Shaping a nanobody against a UspA domain protein

A helical lysine, offering both a positive charge and a long hydrocarbon stem, stood out in the binding site on this target, a UspA domain-containing protein from Actinomycetes. Nearby lay glycine-bearing loops and an alanine-rich helix face. All structures and affinity changes described here were predicted by computation, and none was measured.

Target sequence: MHVIVATDGSKQSLAAAKKLKSFADPTKITDISVIAVIRPLASVAFADELSGGSTYAAGPETSFRRAAEAASEVVAAVFDGWGPTVHKRIRSGSPANELIKAAKQLDAGLVVVASGGRGLSDAVLVGSTAQRVQHYAPCPVLVVRPKPRQRR

Starting nanobody: QVQLVESGGGLVQAGGSLRLSCAASRRTVYPLTMAWFRQAPGKEREFVAKIITFSGSTTYGDSVKGRFTISRDNAEYLVYLQMDSLKPEDTAVYYCAAALYVSDDPGEEEFQYWGQGTQVTVSS

A model of the two together, with the target as the first chain:
């Protein structure tokens, strides 16, 4: 099957990837798509309109894209040498909607999401993204919860 | 693989200021969180400040809030700690730390890479 592993750059999303690896049979997984979702920024159109200069290398969208690339690389590395073919994808839009679209487009057999944490969307990733993915995804969804509370 | 190098430590009188810098020795890793910690003799390591590298969002420990400012440069490979209104209680070894993920928890276990530290001494 094709498995989608969502990441938002949070510790929780990395833990979700590790959790999948801890119990799944890699011989039953053909492909893993690690997907990071960033929000579109109106500043991209604004920068083109005003400056004519190259501000994308240093602008907010470039920083978020670089962070999404880094987050996807870190999560993809969890599956190095494990067996499945690993893909890294960056999507732009609403996290839940883009994950649901990807699951349909890739004919995914599983979507892995974390519950909680704050990441690339600059919003608290509470149950709303996981709830929407659970409700609308065309396949099973694995929701990985944060570790139990620890002192320090 | 990533080595962090602190600089800017030294001796300063109470009420004075210092600016610490932290640079990554290799630019193949893009940390999502960078932080400063400190350790005074005989005490546990203490969280000072952190910054989310791509958004610029900052968090401070209670003992330094209002006096210290963490910041980053445009290349996001350098992180600074501006320390103003220094007190003798700020005397410690200051460590730069980096995490490969966004962390809301200020615990030192959240950070994978550490510098060797730079001494700050505040005399009365």
């Amino acid at each position: 099957m094709h498995v989608i592993v969502a990441t938002d750059g949070s510790k929780q999303s990395l833990a979700a990837a590790k959790k999948l690896k801890s119990f799944a049979d890699p011989t039953k997984i053909t492909d893993i798509s690690v997907i990071a979702v960033i929000r579109p920024l109106a500043s991209v159109a604004f920068a083109d309109e005003l400056s004519g200069g190259s501000t994308y290398a240093a602008g907010p969208e470039t920083s978020f894209r670089r962070a999404a690339e880094a987050a996807s690389e870190v999560v993809a590395a969890v599956f190095d040498g494990w067996g499945p073919t690993v893909h890294k994808r960056i999507r732009s839009g609403s996290p839940a909607n883009e994950l649901i679209k990807a699951a349909k487009q890739l004919d995914a057999g599983l979507v892995v999401v974390a519950s909680g944490g704050r990441g690339l969307s600059d919003a608290v990733l509470v149950g709303s993204t996981a709830q929407r993915v659970q409700h609308y995804a065309p396949c099973p969804v694995l929701v990985v919860r944060p570790k139990p509370r620890q002192r320090r | 693989q990533v080595q962090l190098v602190e600089s800017g430590g030294g001796l300063v009188q109470a009420g004075g200021s210092l600016r610490l810098s932290c640079a990554a020795s290799r630019r193949t890793v893009y940390p999502l969180t960078m932080a400063w910690f400190r350790q005074a003799p005989g005490k546990e390591r203490e969280f000072v400040a952190k910054i989310i590298t791509f958004s610029g969002s900052t968090t401070y420990g209670d003992s330094v809030k209002g006096r210290f400012t963490i910041s980053r440069d445009n290349a996001e490979y350098l992180v600074y700690l501006q320390m103003d209104s220094l007190k003798p209680e700020d005397t410690a070894v200051y460590y730069c730390a980096a995490a490969l993920y966004v962390s809301d928890d200020p615990g030192e276990e959240e950070f994978q890479y550490w510098g060797q530290g730079t001494q700050v001494t505040v005399s009365s």

Numbering ran sequentially along each chain, without an antibody scheme. The binder's Tyr30 and Leu32 in CDR1 and Phe54 in CDR2 gathered around target Ala67, while its framework residues Glu76 and Tyr77 made polar contacts with target Arg66. CDR3 covered the target from Gly9 to Leu14, including that lysine, Lys11. Every substitution was in the binder, and each mutant was compared with the reference, the best design up to that point.

Changing serine 55 to asparagine and glutamate 110 to tyrosine decreased predicted affinity sharply. Ser55 had only grazed target Phe64, whereas Glu110 had lain against target Lys11 in a salt bridge. The mutant could not be placed reliably. Loss of the charge pair was a plausible cause, though the substitutions were not separated.

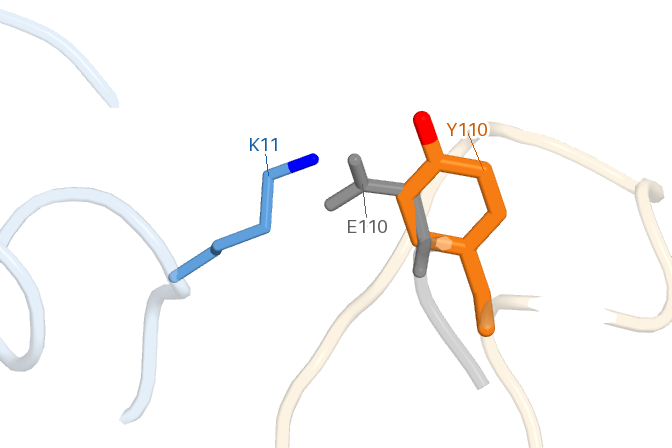
Glutamate 110 to tyrosine beside target Lys11, with the old side chain gray, the new one orange and the target blue. Throughout, dashed lines are the polar contacts of just the one model drawn; the discussion ignores those that don't recur across predictions.

Tyrosine 101 to asparagine also brought a large decrease in predicted affinity. This CDR3 ring had rested on target Ser10, Lys11 and Leu14. No dependable complex emerged, probably because a short, polar amide could not cover the same surface.

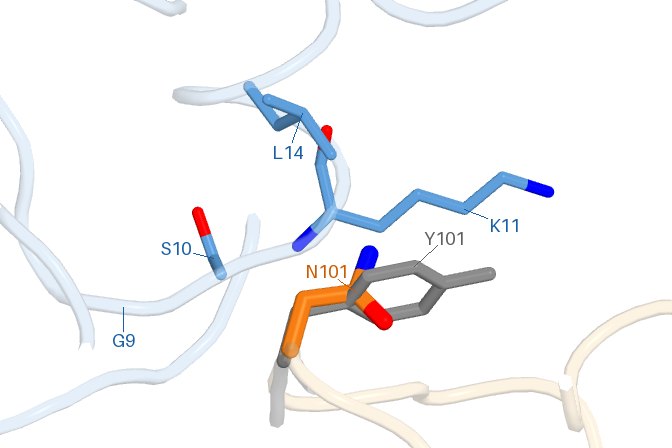
Tyrosine 101 to asparagine, laid onto the earlier design's pose, with target Gly9, Ser10, Lys11 and Leu14.

With glutamate 110 to proline, predicted affinity decreased steeply and the binding geometry became uncertain. Proline had no charge to offer target Lys11, and its ring may also have distorted the CDR3 backbone.

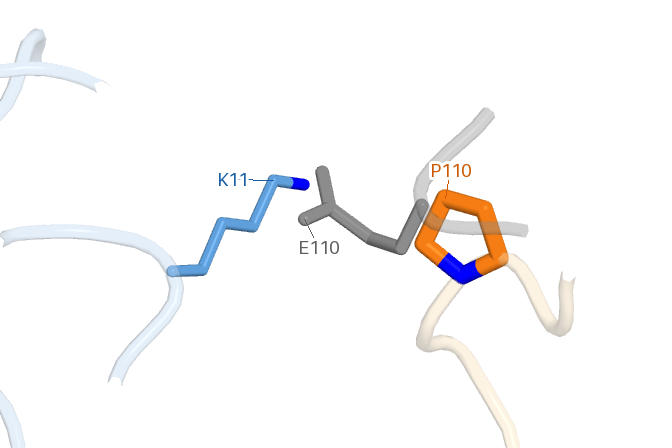
Glutamate 110 to proline beside target Lys11.

Serine 55 to threonine left predicted affinity essentially unchanged. With its extra methyl group, this CDR2 residue settled against target Phe64, which serine had merely brushed. The closer contact brought no evident benefit, and the reference kept serine.

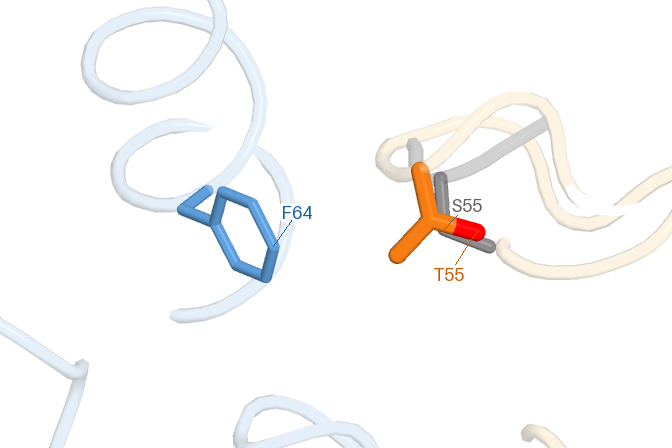
Serine 55 to threonine next to target Phe64.

Pairing tyrosine 30 to aspartate with leucine 32 to phenylalanine greatly decreased predicted affinity. Tyr30 had covered target Arg66, Ala67 and Ala70, and Leu32 had fitted against target Gly9 and Ala67. The mutant had no trustworthy placement. A charge beside alanines, extra bulk at position 32, or both could have been responsible.

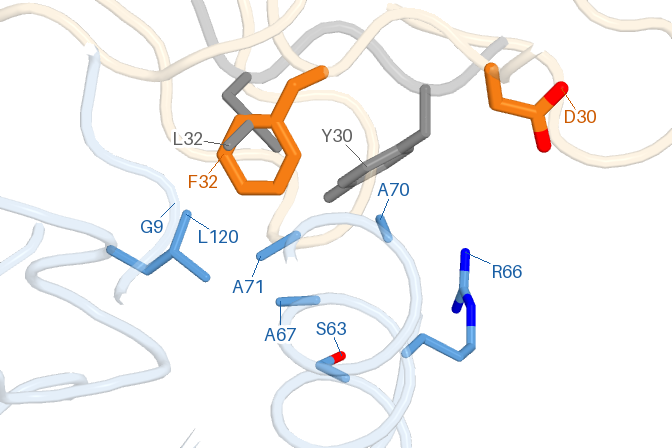
Tyrosine 30 to aspartate and leucine 32 to phenylalanine near target Gly9, Arg66, Ala67 and Ala70.

Leucine 32 to phenylalanine alone was enough for a large decrease in predicted affinity, again without a reliable complex. Both side chains were hydrophobic, so shape was the likelier problem: the space by target Gly9 and Ala67 seemed to suit branched leucine better than a broad, rigid ring.

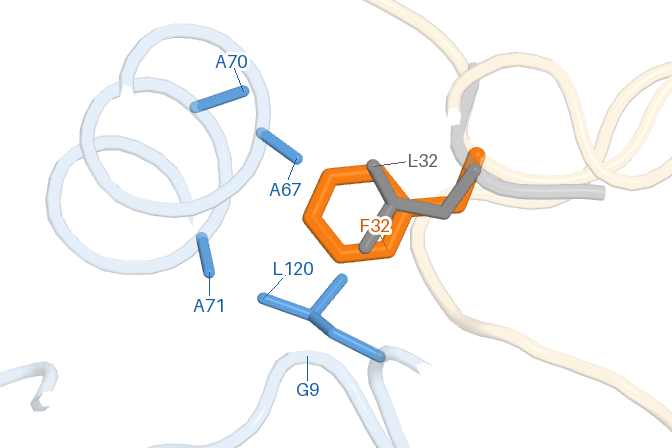
Leucine 32 to phenylalanine among target Gly9, Ala67, Ala70, Ala71 and Leu120.

For leucine 32 to glutamate, predicted affinity decreased heavily, and no convincing bound arrangement was found. Target Gly9 and Ala67 offered no countercharge, so a carboxylate would presumably have shed its water with little in return.

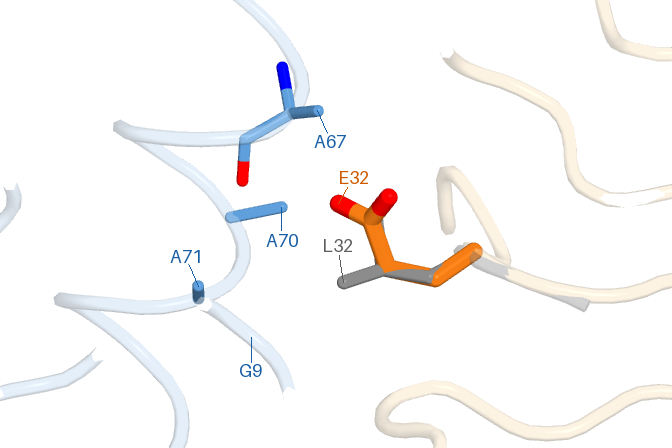
Leucine 32 to glutamate, laid onto the earlier design's pose, with target Gly9, Ala67, Ala70 and Ala71.

Proline 106 to aspartate together with glutamate 110 to aspartate increased predicted affinity, and this mutant became the reference. Position 106 had no lasting target contact before or after, while Asp110 preserved the salt bridge to target Lys11. The binder's Asp104 and Asp105 now paired with that lysine too, and Asp104 hydrogen-bonded to target Gln12. Removing the proline or shortening the acid may have let CDR3 turn more negative charge toward the lysine.

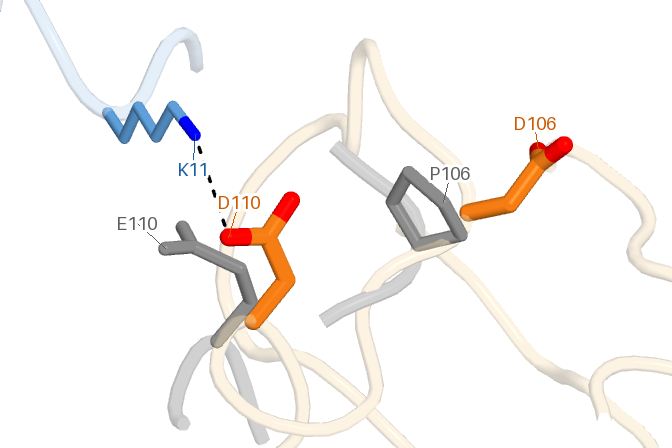
Proline 106 to aspartate and glutamate 110 to aspartate, with target Lys11.

Phenylalanine 54 to tyrosine decreased predicted affinity sharply. The ring still lay on target Ser63, Phe64, Ala67 and Leu120, and gained a hydrogen bond to the Leu120 backbone, but binder Val102 lost touch with target Arg118. The new bond perhaps failed to repay the cost of putting a hydroxyl in largely nonpolar surroundings.

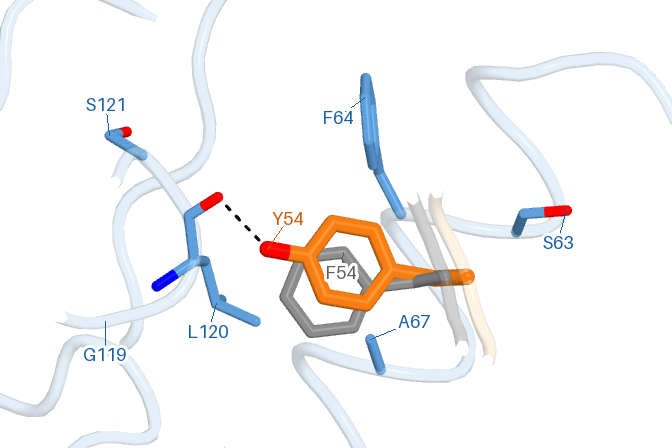
Phenylalanine 54 to tyrosine among target Ser63, Phe64, Ala67 and Leu120.

When leucine 32 to phenylalanine came with serine 55 to aspartate, predicted affinity decreased greatly. Phe32 reached beyond target Gly9 and Ala67 to Ala70 and Ala71, yet binder Tyr30 came away from target Arg66, and binder Phe54 from target Ser63. The bigger ring seemed to gain contact at its neighbours' expense. Asp55 also gave up serine's faint contacts with target Phe64 and Asp122, possibly repelled by the latter.

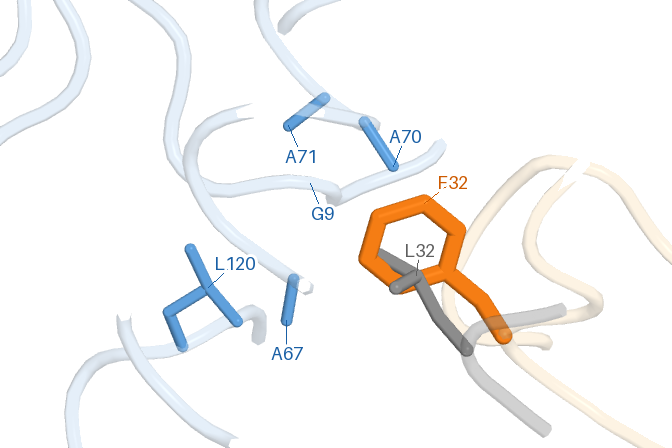
Leucine 32 to phenylalanine facing target Gly9, Ala67, Ala70 and Ala71.

Leucine 32 to phenylalanine plus serine 57 to aspartate likewise produced a large decrease in predicted affinity, leaving the complex ill-defined. Ser57 in CDR2 had skimmed target Asp122, so an acid there risked repulsion, although Phe32 alone could have explained the result.

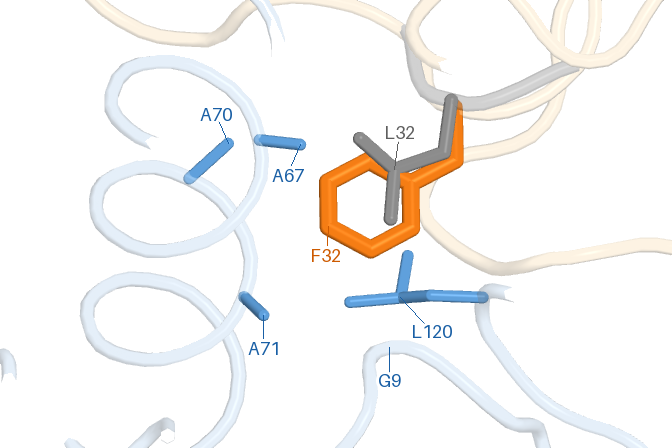
Leucine 32 to phenylalanine near target Gly9, Ala67 and Leu120.

Serine 57 to arginine with leucine 100 to valine increased predicted affinity, and both entered the reference. Arg57 turned a glancing contact with target Asp122 into close packing and a salt bridge, despite the nearby positive charge of target Arg118. In CDR3, Val100 rested on target Val74 as leucine had, while binder Asp104 and Asp105 lost their bridges to target Lys11. The new charge pair was a likely source of the gain, but neither substitution was tested alone.

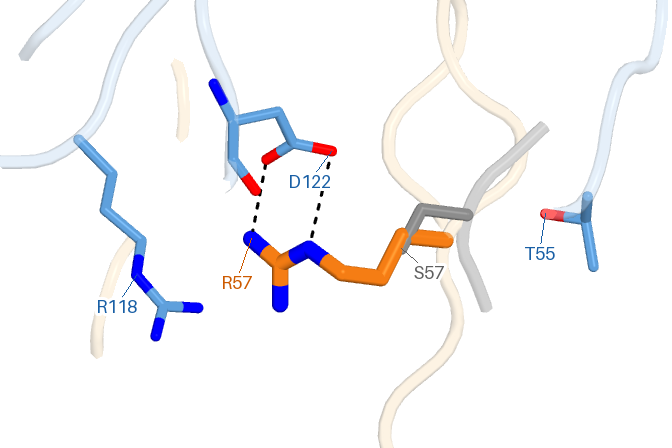
Serine 57 to arginine with target Thr55, Arg118 and Asp122.

On this background, phenylalanine 54 to tyrosine decreased predicted affinity. The nanobody shifted, and the ring added target Ile38 and Leu41 to its former partners. Binder Leu32 reached target Ala71 and Leu120, binder Val102 traded packing on target Arg118 for Gly9, and binder Ser55 lost a hydrogen bond to target Asp122. Even with broader contact, the hydroxyl appeared hard to accommodate.

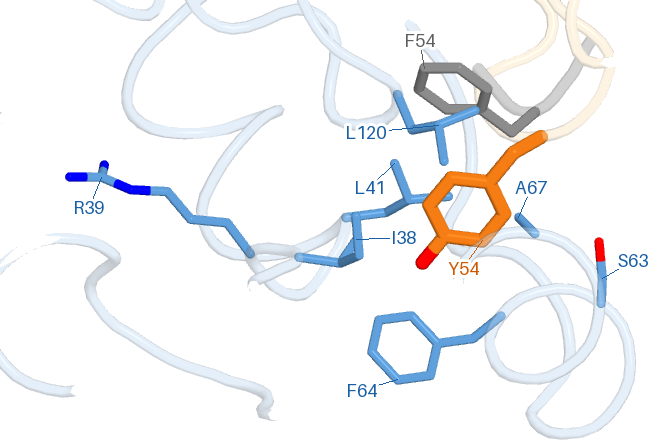
Phenylalanine 54 to tyrosine with target Ile38, Leu41, Ser63, Phe64, Ala67 and Leu120.

Valine 102 to leucine combined with glycine 107 to leucine gave a steep decrease in predicted affinity. Leu102 kept valine's backbone hydrogen bond to target Gly9 and added another to Lys11, and its side chain lay on target Gly9 and Gly119 instead of Arg118 and Gly119. Leu107 met target Arg149, where glycine had lacked a stable partner. These CDR3 contacts did not explain the loss.

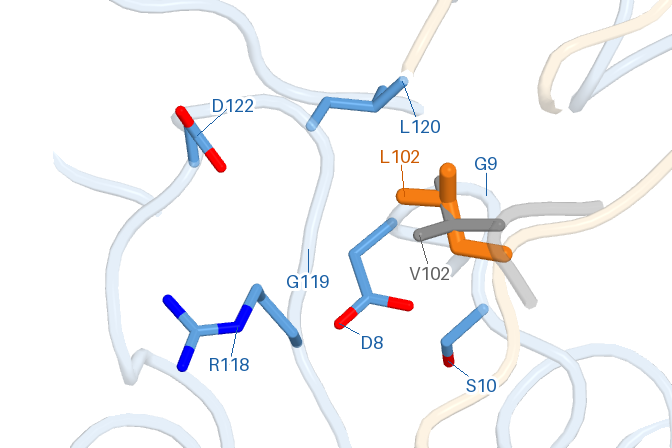
Valine 102 to leucine among target Gly9, Ser10, Arg118 and Gly119.

With threonine 33 to glutamate, predicted affinity increased, and the substitution was carried forward. Neither side chain at this CDR1 position touched the target consistently. Elsewhere, binder Phe54 gained contact with target Gly119, binder Glu76 regained its salt bridge to target Arg66, and binder Val102 formed a backbone hydrogen bond with target Lys11. Val102 also left target Arg118 and Gly119, and binder Ser55 lost its hydrogen bond to target Asp122. The benefit was presumably indirect, by a route the contacts did not reveal.

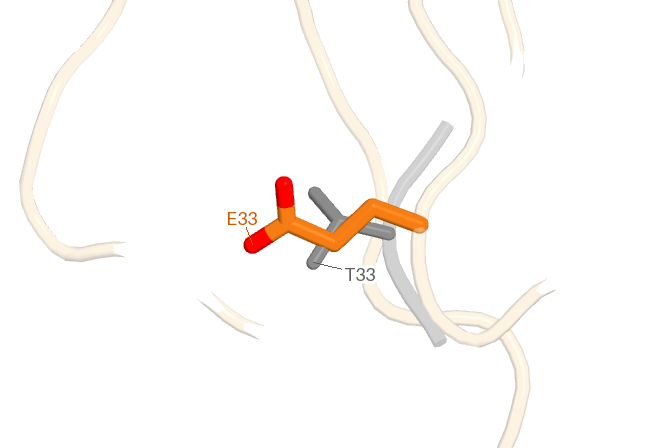
Threonine 33 to glutamate, with no target residue near enough to be drawn.

Isoleucine 52 to leucine alongside valine 102 to serine decreased predicted affinity severely, and the mutant could not be positioned with confidence. Ile52 in CDR2 had scarcely reached target Asp122, while Val102 had bonded backbone to backbone with target Gly9 and Lys11. Serine could make such bonds in principle, but valine's branching close to the backbone may have helped hold the loop in shape. An effect of Leu52 could not be excluded.

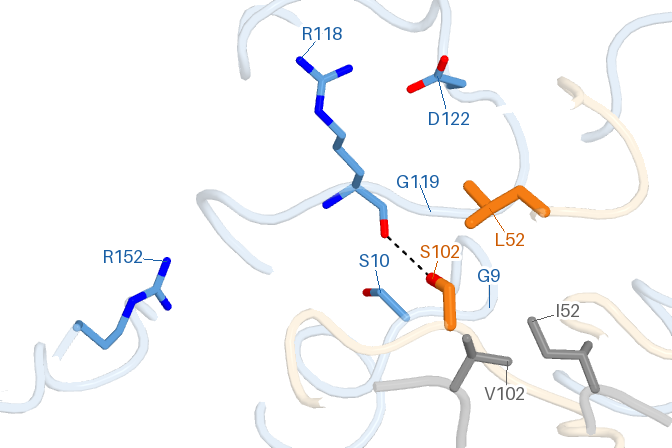
Isoleucine 52 to leucine and valine 102 to serine near target Gly9, Arg118, Gly119 and Asp122.

The best design overall carried threonine 33 to glutamate, serine 57 to arginine, leucine 100 to valine, proline 106 to aspartate and glutamate 110 to aspartate. Its predicted affinity was greatly increased over the start, and its interface was modelled with confidence.

Final nanobody: QVQLVESGGGLVQAGGSLRLSCAASRRTVYPLEMAWFRQAPGKEREFVAKIITFSGRTTYGDSVKGRFTISRDNAEYLVYLQMDSLKPEDTAVYYCAAAVYVSDDDGEEDFQYWGQGTQVTVSS

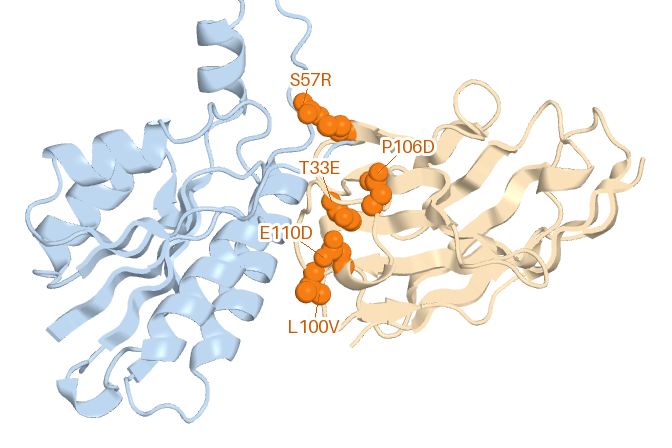
The final complex, with the target pale blue, the binder pale orange and side chains that differ from the start as orange spheres.

The predictions favored a closely fitted, largely nonpolar core: binder Tyr30, Leu32 and Phe54 around target Ala67, an aliphatic residue at 100 on target Val74, and the Tyr101 ring across target Lys11 and Leu14. Binder Val102 supplied backbone pairing with target Gly9 and Lys11, though, like Tyr30, it was never varied alone. Around this core, the favored designs matched charges, with binder Asp110 against target Lys11, Arg57 against target Asp122 and Glu76 against target Arg66, and carried acids at 33 and 106 outside direct contact. The predictions argued against a ring or an acid at 32, an added hydroxyl at 54, a small polar residue at 101 and removal of the negative charge at 110.